The target is a K Homology domain-containing protein from Archaea.

Target sequence: MARIVVPGEAVSEKPAKMAYTYSDGKKTYATIISMLTDENKLIPLQGPYEPLKDDIIVGYVNDVRFAGYSIALGAPNSAFLASRNTRSTFELGNIVMARIESVDEVGTIDISEAKVLENGRIERISPVKVPRLIGKKNSMISMIADASQCKIVVGRNGFIFITNDGDGALANEAIDIVEAQAHTPGLTDRMADFLSKKCGREIKPRPQENMMEMPRSPPQRREGGYGSRPPRREHGRRKY

Starting minibinder sequence: DADYFYRKAVDYANGGDIAKAREYLDRFLEATPDLTLHEKIRYASVLTDILVNQGEYEIARQIARRILS

Modelled complex:
């Protein structure tokens, strides 16, 4: 039976190098709250956004400077949009989607291709669950957009823009179901049933055409990227 | 006020005062008996990230299980 494990709980009786774990040389332990599947895999249930080049993010302008704009992402560092990298003018509180252009060694995030998202609001999901919210070939998010009649933009950082001209409450409810159940099999069928009942019409999962900017996998701790340069306790000191 | 209690629990955890962090966490949980599992995981993850980065894995485990119970 799949079960929730918390940091410090053993997930293997032998040392192993697995994502989201540490070993004391005898056993392997979880480092984040996860679902341990019957196949002994950890599916994280929450985790911070780790920015990567080419990620599409959603954020809001939280500072306007002469040289550009600071964009809040829900991460410790805001992203920076240089004035020379946009032909648009932005104001405090504007919601934007953008591409991550670079992330340097100290975590400075530069973005480009910023576009204002209007007539909507931001909701949140755990960044590690973004791939499940989107679904294969956008199948999950397309069901939610269809049922709610909202336009929805999902950022890799877990910010979700939802337009005001639909059933936003239904969209929120669906997102909460994904947040709660991302780790479970059969979620797509349960979502289709839930949405169909709420709408009074059949909602089916189906791939959408024009998926040119498919979201990348969420950032994961990998031995090569993180193990050789320990995150400062800062990343955990992002004590948010 | 539940929000105040949670913020104090986080502040004390960041400062390494685990006894006070637990005290304020308990007050927070008493003030919020209706948390969904999703909300519990979100609140627990903040505290456990702090504690894991401090190397306090057993305390992180205890606090997470307290919140999820």
């Amino acid at each position: 039976m799949a079960r929730i494990v918390v940091p410090g709980e053993a997930v293997s009786e032998k040392p192993a190098k697995m994502a989201y774990t540490y070993s004391d040389g005898k056993k392997t332990y979880a480092t984040i709250i996860s679902m341990l599947t019957d196949e002994n895999k950890l599916i994280p249930l929450q985790g911070p956004y780790e920015p990567l080049k080419d990620d599409i993010i959603v954020g809001y302008v939280n500072d306007v400077r002469f040289a550009g704009y600071s964009i809040a992402l829900g991460a410790p560092n805001s992203a920076f949009l240089a004035s020379r990298n946009t032909r648009s003018t932005f104001e405090l509180g504007n919601i934007v989607m953008a591409r991550i252009e670079s992330v340097d060694e100290v975590g400075t995030i530069d973005i480009s291709e910023a576009k204002v998202l209007e007539n909507g609001r931001i909701e949140r999901i755990s960044p590690v669950k973004v791939p499940r919210l989107i679904g294969k070939k956008n199948s999950m998010i397309s069901m939610i957009a269809d049922a709610s009649q909202c336009k929805i933009v999902v950022g890799r950082n877990g910010f979700i823009f939802i337009t005001n001209d639909g059933d936003g409450a239904l969209a929120n409810e669906a997102i909460d179901i994904v947040e709660a159940q991302a780790h479970t099999p059969g979620l797509t069928d349960r979502m289709a049933d839930f949405l169909s009942k709420k709408c009074g019409r059949e909602i089916k999962p189906r791939p959408q055409e024009n998926m040119m900017e498919m979201p990348r996998s969420p950032p994961q701790r990998r031995e090569g990227g993180y193990g050789s340069r320990p995150p400062r306790r800062e990343h955990g000191r992002r004590k948010y | 006020d539940a929000d105040y209690f949670y913020r104090k629990a986080v502040d004390y955890a960041n400062g390494g005062d685990i006894a006070k962090a637990r005290e304020y966490l308990d007050r927070f949980l008493e003030a919020t008996p209706d948390l969904t599992l999703h909300e519990k995981i979100r609140y627990a993850s903040v505290l456990t990230d702090i504690l894991v980065n401090q190397g306090e894995y057993e305390i992180a485990r205890q606090i997470a299980r307290r919140i999820l119970s």

All structures and changes in binding described here come from prediction, not measurement.

## Variant 1

The substitution R61→W, in the binder's fourth helix, scores far below the starting design. R61 lies against target G8 and E9 and forms a backbone hydrogen bond with target P7. With tryptophan, no reliable complex emerges. The broad, rigid ring may fit this loop less easily than a flexible arginine.

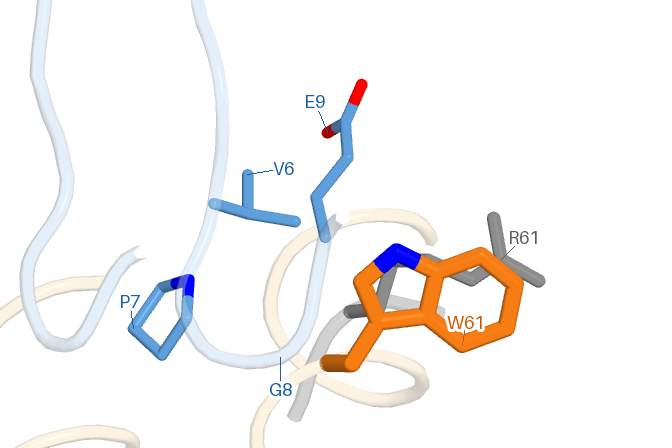
R61→W beside target V6, P7, G8 and E9, with the old side chain gray, the new one orange and the target blue. Throughout, dashed lines are the polar contacts of just the one model drawn; the text counts only contacts that most of the models share.

## Variant 2

Together, V46→E and N53→A in the binder's third helix outperform the starting design in silico. Neither position touches the target consistently, before or after. The binder shifts, however, bringing its Y57 against target G8 and T31. The benefit may be indirect and cannot be assigned to either substitution. Both are carried forward.

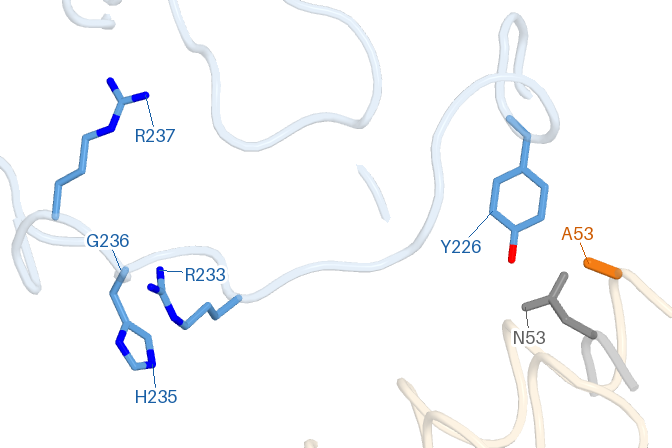
N53→A with target Y226, R233, H235, G236 and R237.

## Variant 3

V52→I, in helix 3, is expected to hurt greatly. Binder V52 rests on target P7, whereas the isoleucine variant finds no dependable binding position. Isoleucine adds just one carbon, which suggests that this contact is sensitive to side-chain shape.

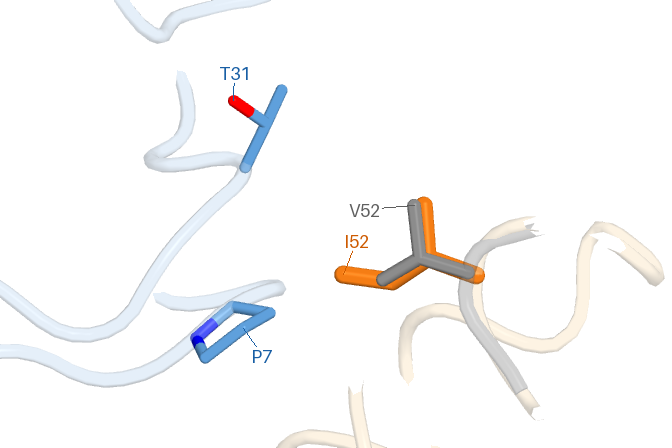
V52→I laid onto the earlier pose, beside target P7 and T31.

## Variant 4

Pairing I50→L in helix 3 with R65→Y in helix 4 scores below the best design so far. Position 50 stays clear of the target. Tyrosine keeps R65's contact with target V6, but trades the salt bridge to E9 for a hydrogen bond and loses the bond to I4's backbone. Binder L37 also leaves I4. The lost arginine interactions are a plausible cause, though not an isolated one.

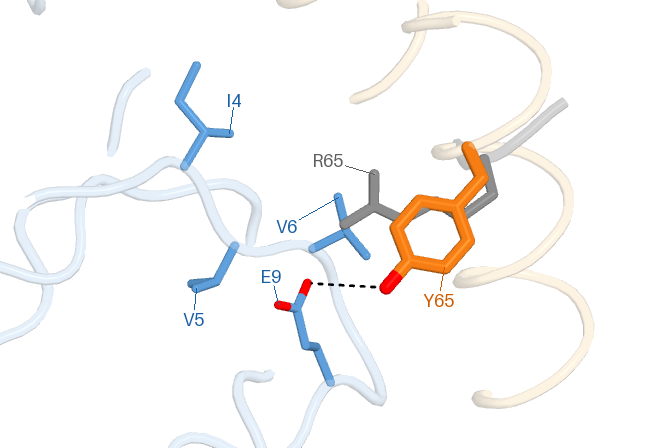
R65→Y with target I4, V5, V6 and E9.

## Variant 5

With I41→Y in helix 3, the binder underperforms badly in silico. Isoleucine sits against target L45, but tyrosine leaves the complex without a credible arrangement. A large ring with a polar tip probably overfills this hydrophobic spot.

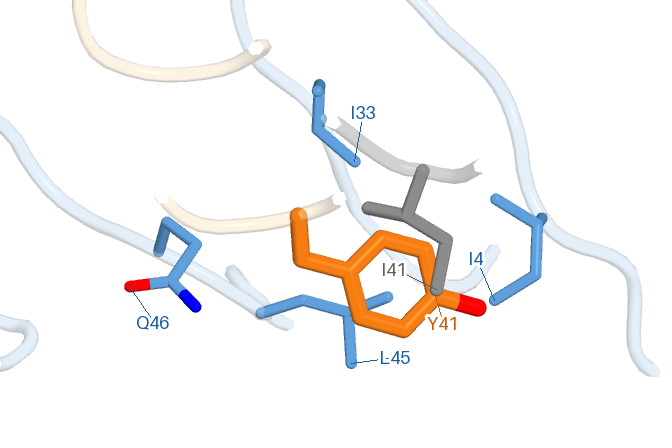
I41→Y with target I4, I33, L45 and Q46.

## Variant 6

I50→F, in helix 3, scores about level with the best design so far and is not retained. Neither side chain makes lasting contact with the target, which may explain the tolerance. Binder T48 loses its contact with target P7 at no evident cost.

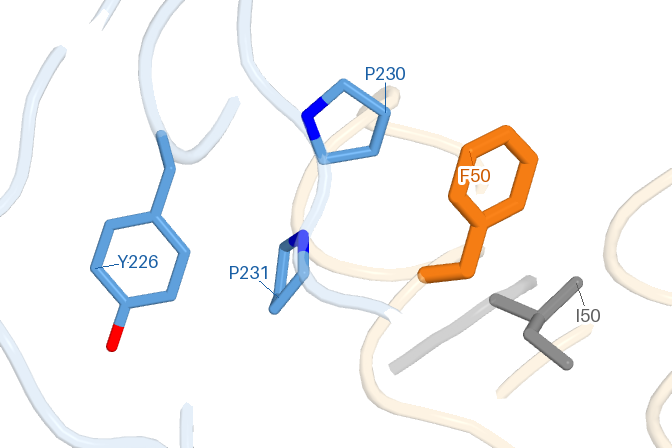
I50→F with target Y226, P230 and P231.

## Variant 7

Y6→R, N14→Q and G15→V in helix 1, combined with E46→V in helix 3, score far above the best design so far. None of the old residues holds a steady contact. Now the binder shifts: R6 forms a salt bridge with target E123, and the restored V46 lies against E123 and R124. Q14 only grazes target I95, and V15 stays clear.

Binder D3 also reaches target A169, and R7 meets R121 despite their like charges, while binder L37 and S45 leave target I4 and Q46. Recruiting helix 1 probably outweighs these losses. All four substitutions are carried forward, with the credit undivided.

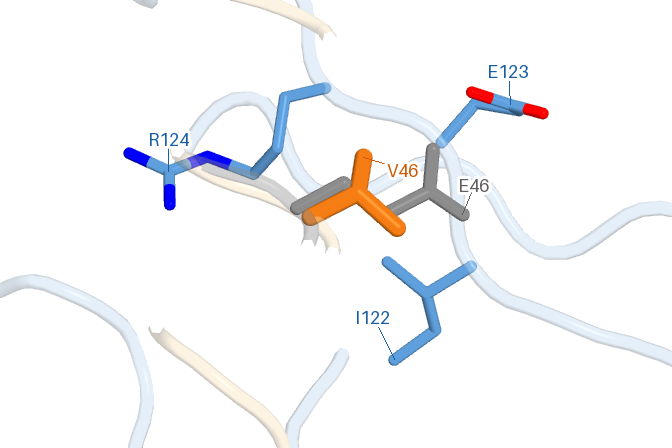
E46→V with target I122, E123 and R124, the old binder laid onto the new pose.

## Variant 8

I41→L and D49→E, both in helix 3, are together expected to hurt severely. Position 41 moves from target L45 and Q46 to I4. D49 lies on target Y60 and pairs with R124, but the longer glutamate merely brushes P48. The binder shifts and helix 1 loses contacts, including R6's salt bridge. Preserving charge and hydrophobicity appears insufficient when the geometry changes.

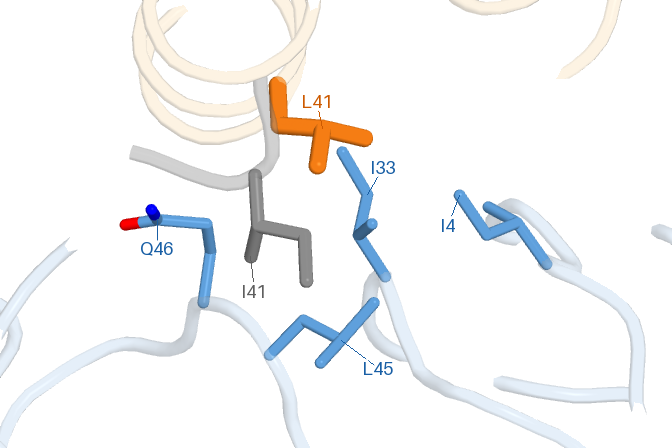
I41→L with target I4, I33, L45 and Q46.

## Variant 9

The combination of E39→R, S45→D and V52→L in helix 3 with R61→A in helix 4 underperforms in silico. Much of it looks favorable: R39 replaces a repulsion from target D176 with a salt bridge, D45 adds one to R124, and L52 reaches T31 as well as P7. A61 keeps the backbone bond to P7 but loses V6, and binder R65 now approaches the like-charged target R3. These contacts do not clearly explain the decline.

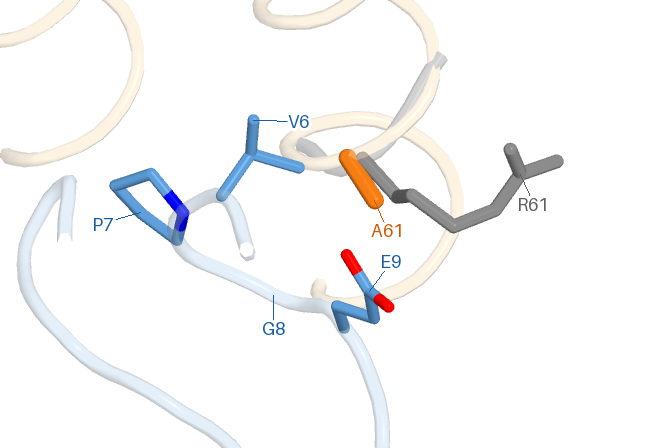
R61→A with target V6, P7, G8 and E9.

## Variant 10

Four helix 3 substitutions, T48→S, I50→F, A53→I and Q54→M, score far below the best design so far. Beforehand, T48, I50 and A53 touch target P7, Y60 and N62 respectively, and Q54 skims R238. Afterward, no trustworthy complex forms. Added bulk at 50 and 53 may crowd the surface. Although F50 is tolerated in variant 6, that position is not yet part of the interface there.

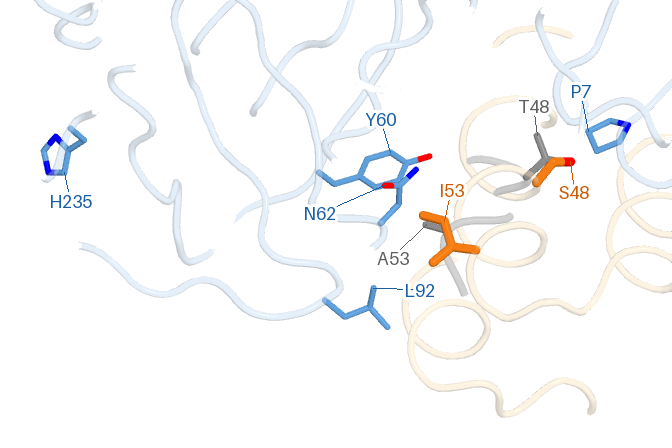
A53→I and T48→S with target P7, Y60, N62, L92 and H235.

## Variant 11

I41→V, in helix 3, is expected to help. The smaller side chain keeps target L45 and exchanges Q46 for the hydrophobic I33, while binder A53 gains contact with target Y60. Given the results with tyrosine and leucine, a compact side chain probably lets the helix settle more closely. V41 is carried forward.

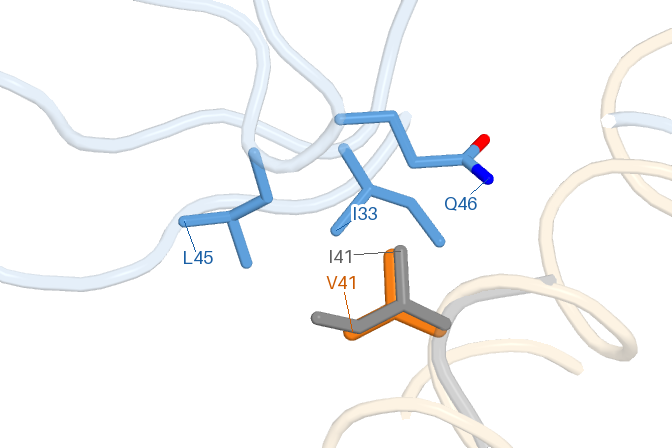
I41→V with target I33, L45 and Q46.

## Variant 12

Trimming helix 3 with V46→A scores far below the best design so far. Valine rests against target E123, which alanine fails to reach. The binder shifts back toward target I4 and Q46, and D3, R6 and R7 in helix 1 lose contacts. Valine, dispensable in the earlier pose of variant 2, seems to brace the newer one.

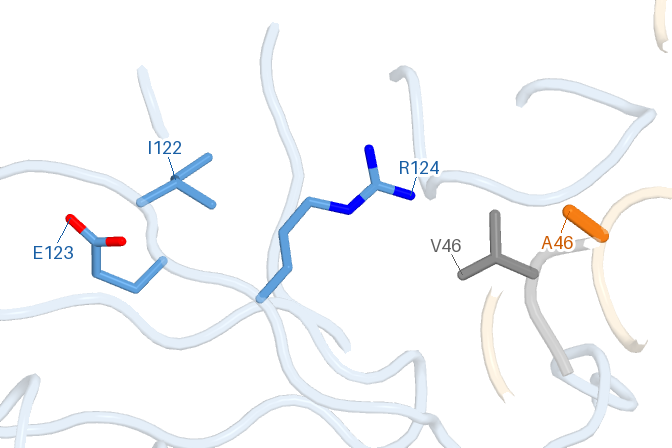
V46→A with target I122, E123 and R124.

## Variant 13

H38→Y with D49→S, both in helix 3, underperforms by a wide margin in silico. H38 hydrogen-bonds to target E179, while D49 touches Y60 and F159 and pairs with R124. The variant docks differently, with Y38 just grazing target E50 and S49 grazing V128 and P131. Losing either polar anchor could account for this.

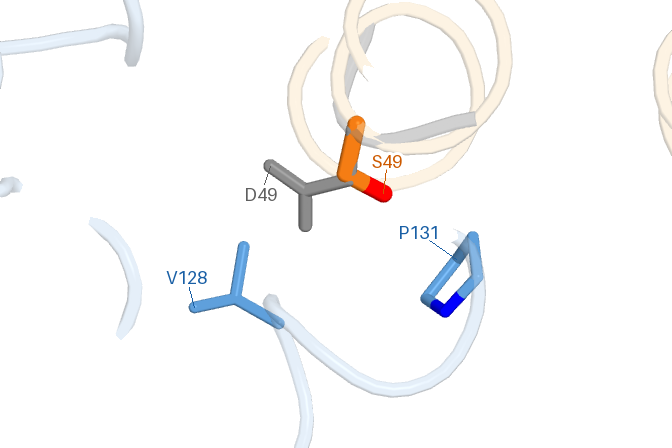
D49→S with target V128 and P131, the old binder laid onto the new pose.

## Variant 14

R6→L in helix 1 and E39→F in helix 3 are jointly expected to hurt a great deal. They remove both R6's salt bridge to target E123 and E39's repulsion from D176. Neither replacement engages the target, and the binder adopts another pose. Hydrophobic side chains seem poorly matched to this acidic surface.

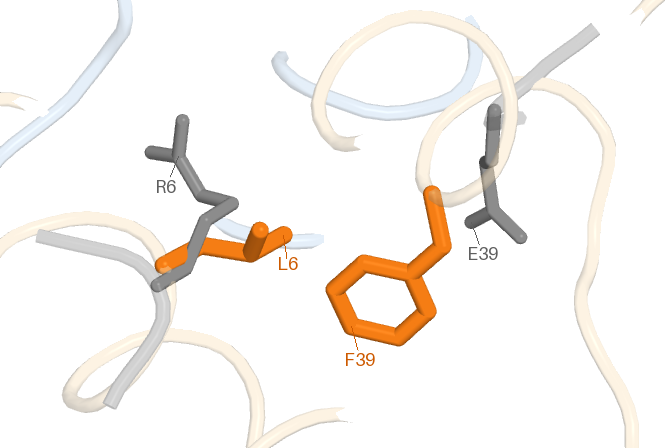
R6→L and E39→F, the old binder laid onto the new pose, with no target residue close enough to draw.

## Variant 15

On its own, R42→L in helix 3 scores far below the best design so far. R42 forms salt bridges with target E123 and D176, hydrogen-bonds to N172 and the R124 backbone, and lies against I175. Leucine can supply none of these polar bonds, which probably explains why no convincing complex remains.

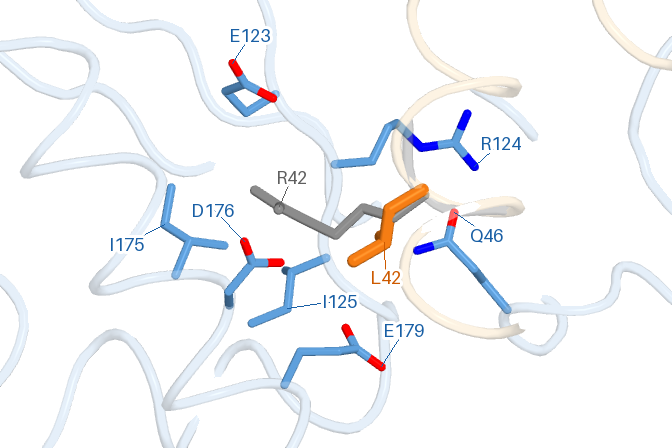
R42→L laid onto the earlier pose, with target Q46, E123, R124, I125, I175, D176 and E179.

## Variant 16

Combining R42→K, V46→A and I50→L in helix 3 with R61→Y in helix 4 underperforms sharply in silico. Despite its charge, K42 loses the arginine's network and only brushes target Q46. A46 and L50 let go of target E123 and Y60, and Y61 stays on the loop but loses the backbone bond to P7. Helix 1 loses contacts as the binder shifts. Since V46→A alone is very damaging, lysine's share is uncertain.

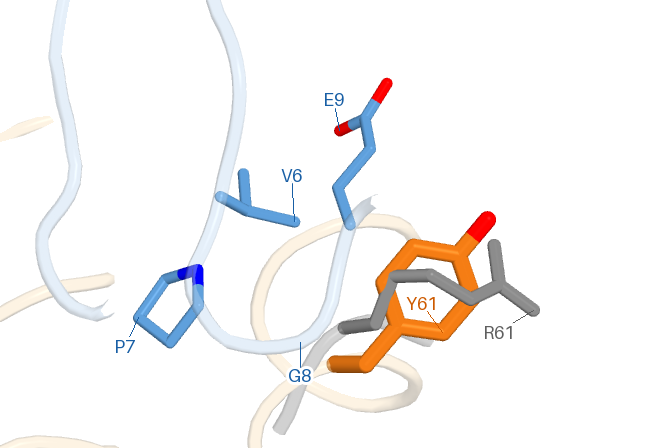
R61→Y with target V6, P7, G8 and E9, the old binder laid onto the new pose.

## Variant 17

R6→H and R7→K in helix 1, R42→Y in helix 3 and A64→Y in helix 4 together score below the best design so far. Positions 6 and 7 release target E123, R121 and G168, and Y42 trades the polar network for a glancing contact with Q46. The binder shifts, also breaking its D11 salt bridge to target R121 and its H38 bond to E179. Y64 extends from target V6 to P7 and I33, which may soften the loss.

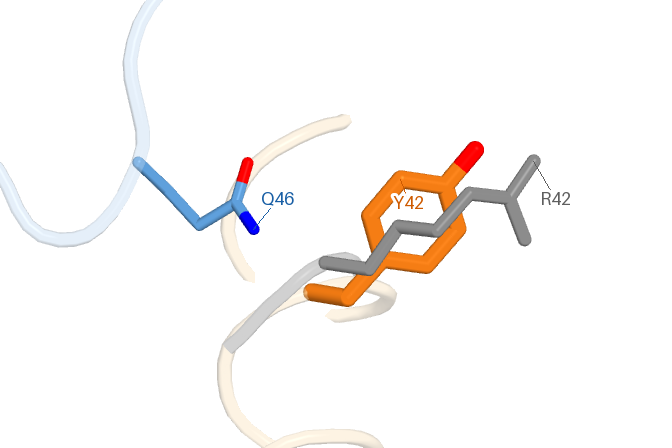
R42→Y with target Q46, the old binder laid onto the new pose.

## What the target favors

Variant 11 is the best overall, scoring far above the starting design with a confidently predicted interface. Its net substitutions are Y6→R, N14→Q, G15→V, I41→V and N53→A.

Final sequence: DADYFRRKAVDYAQVGDIAKAREYLDRFLEATPDLTLHEKVRYASVLTDILVAQGEYEIARQIARRILS

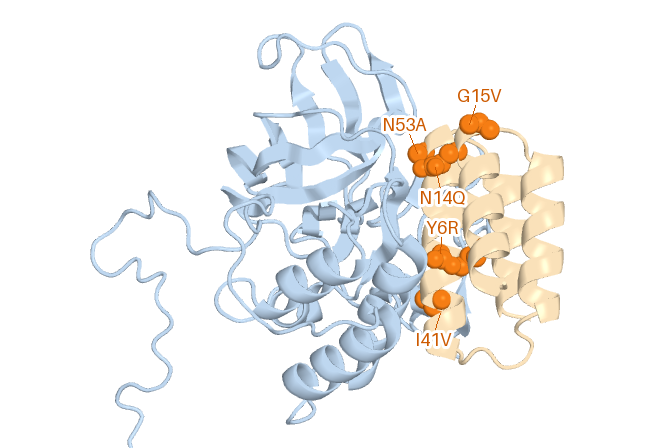
The final complex, with the target pale blue, the binder pale orange and side chains that differ from the start as orange spheres.

The predictions favor complementary charges across the target's polar face. Binder R42 is central, bridging target E123 and D176. Around it, binder R6 pairs with E123, D11 with R121 and D49 with R124, while H38 and Y43 hydrogen-bond to E179 and D176.

They also favor compact side chains along helix 3: valine at 41 against target I33 and L45, at 46 against E123, and at 52 against P7. In helix 4, the best design keeps arginines at 61 and 65 along the target's I4 to E9 segment.

The clearest things to avoid are a bulky ring at 41, tryptophan at 61, isoleucine at 52, alanine at 46 and loss of the arginine at 42. Even a one-carbon change can greatly alter predicted binding, and extra salt bridges do not guarantee a gain.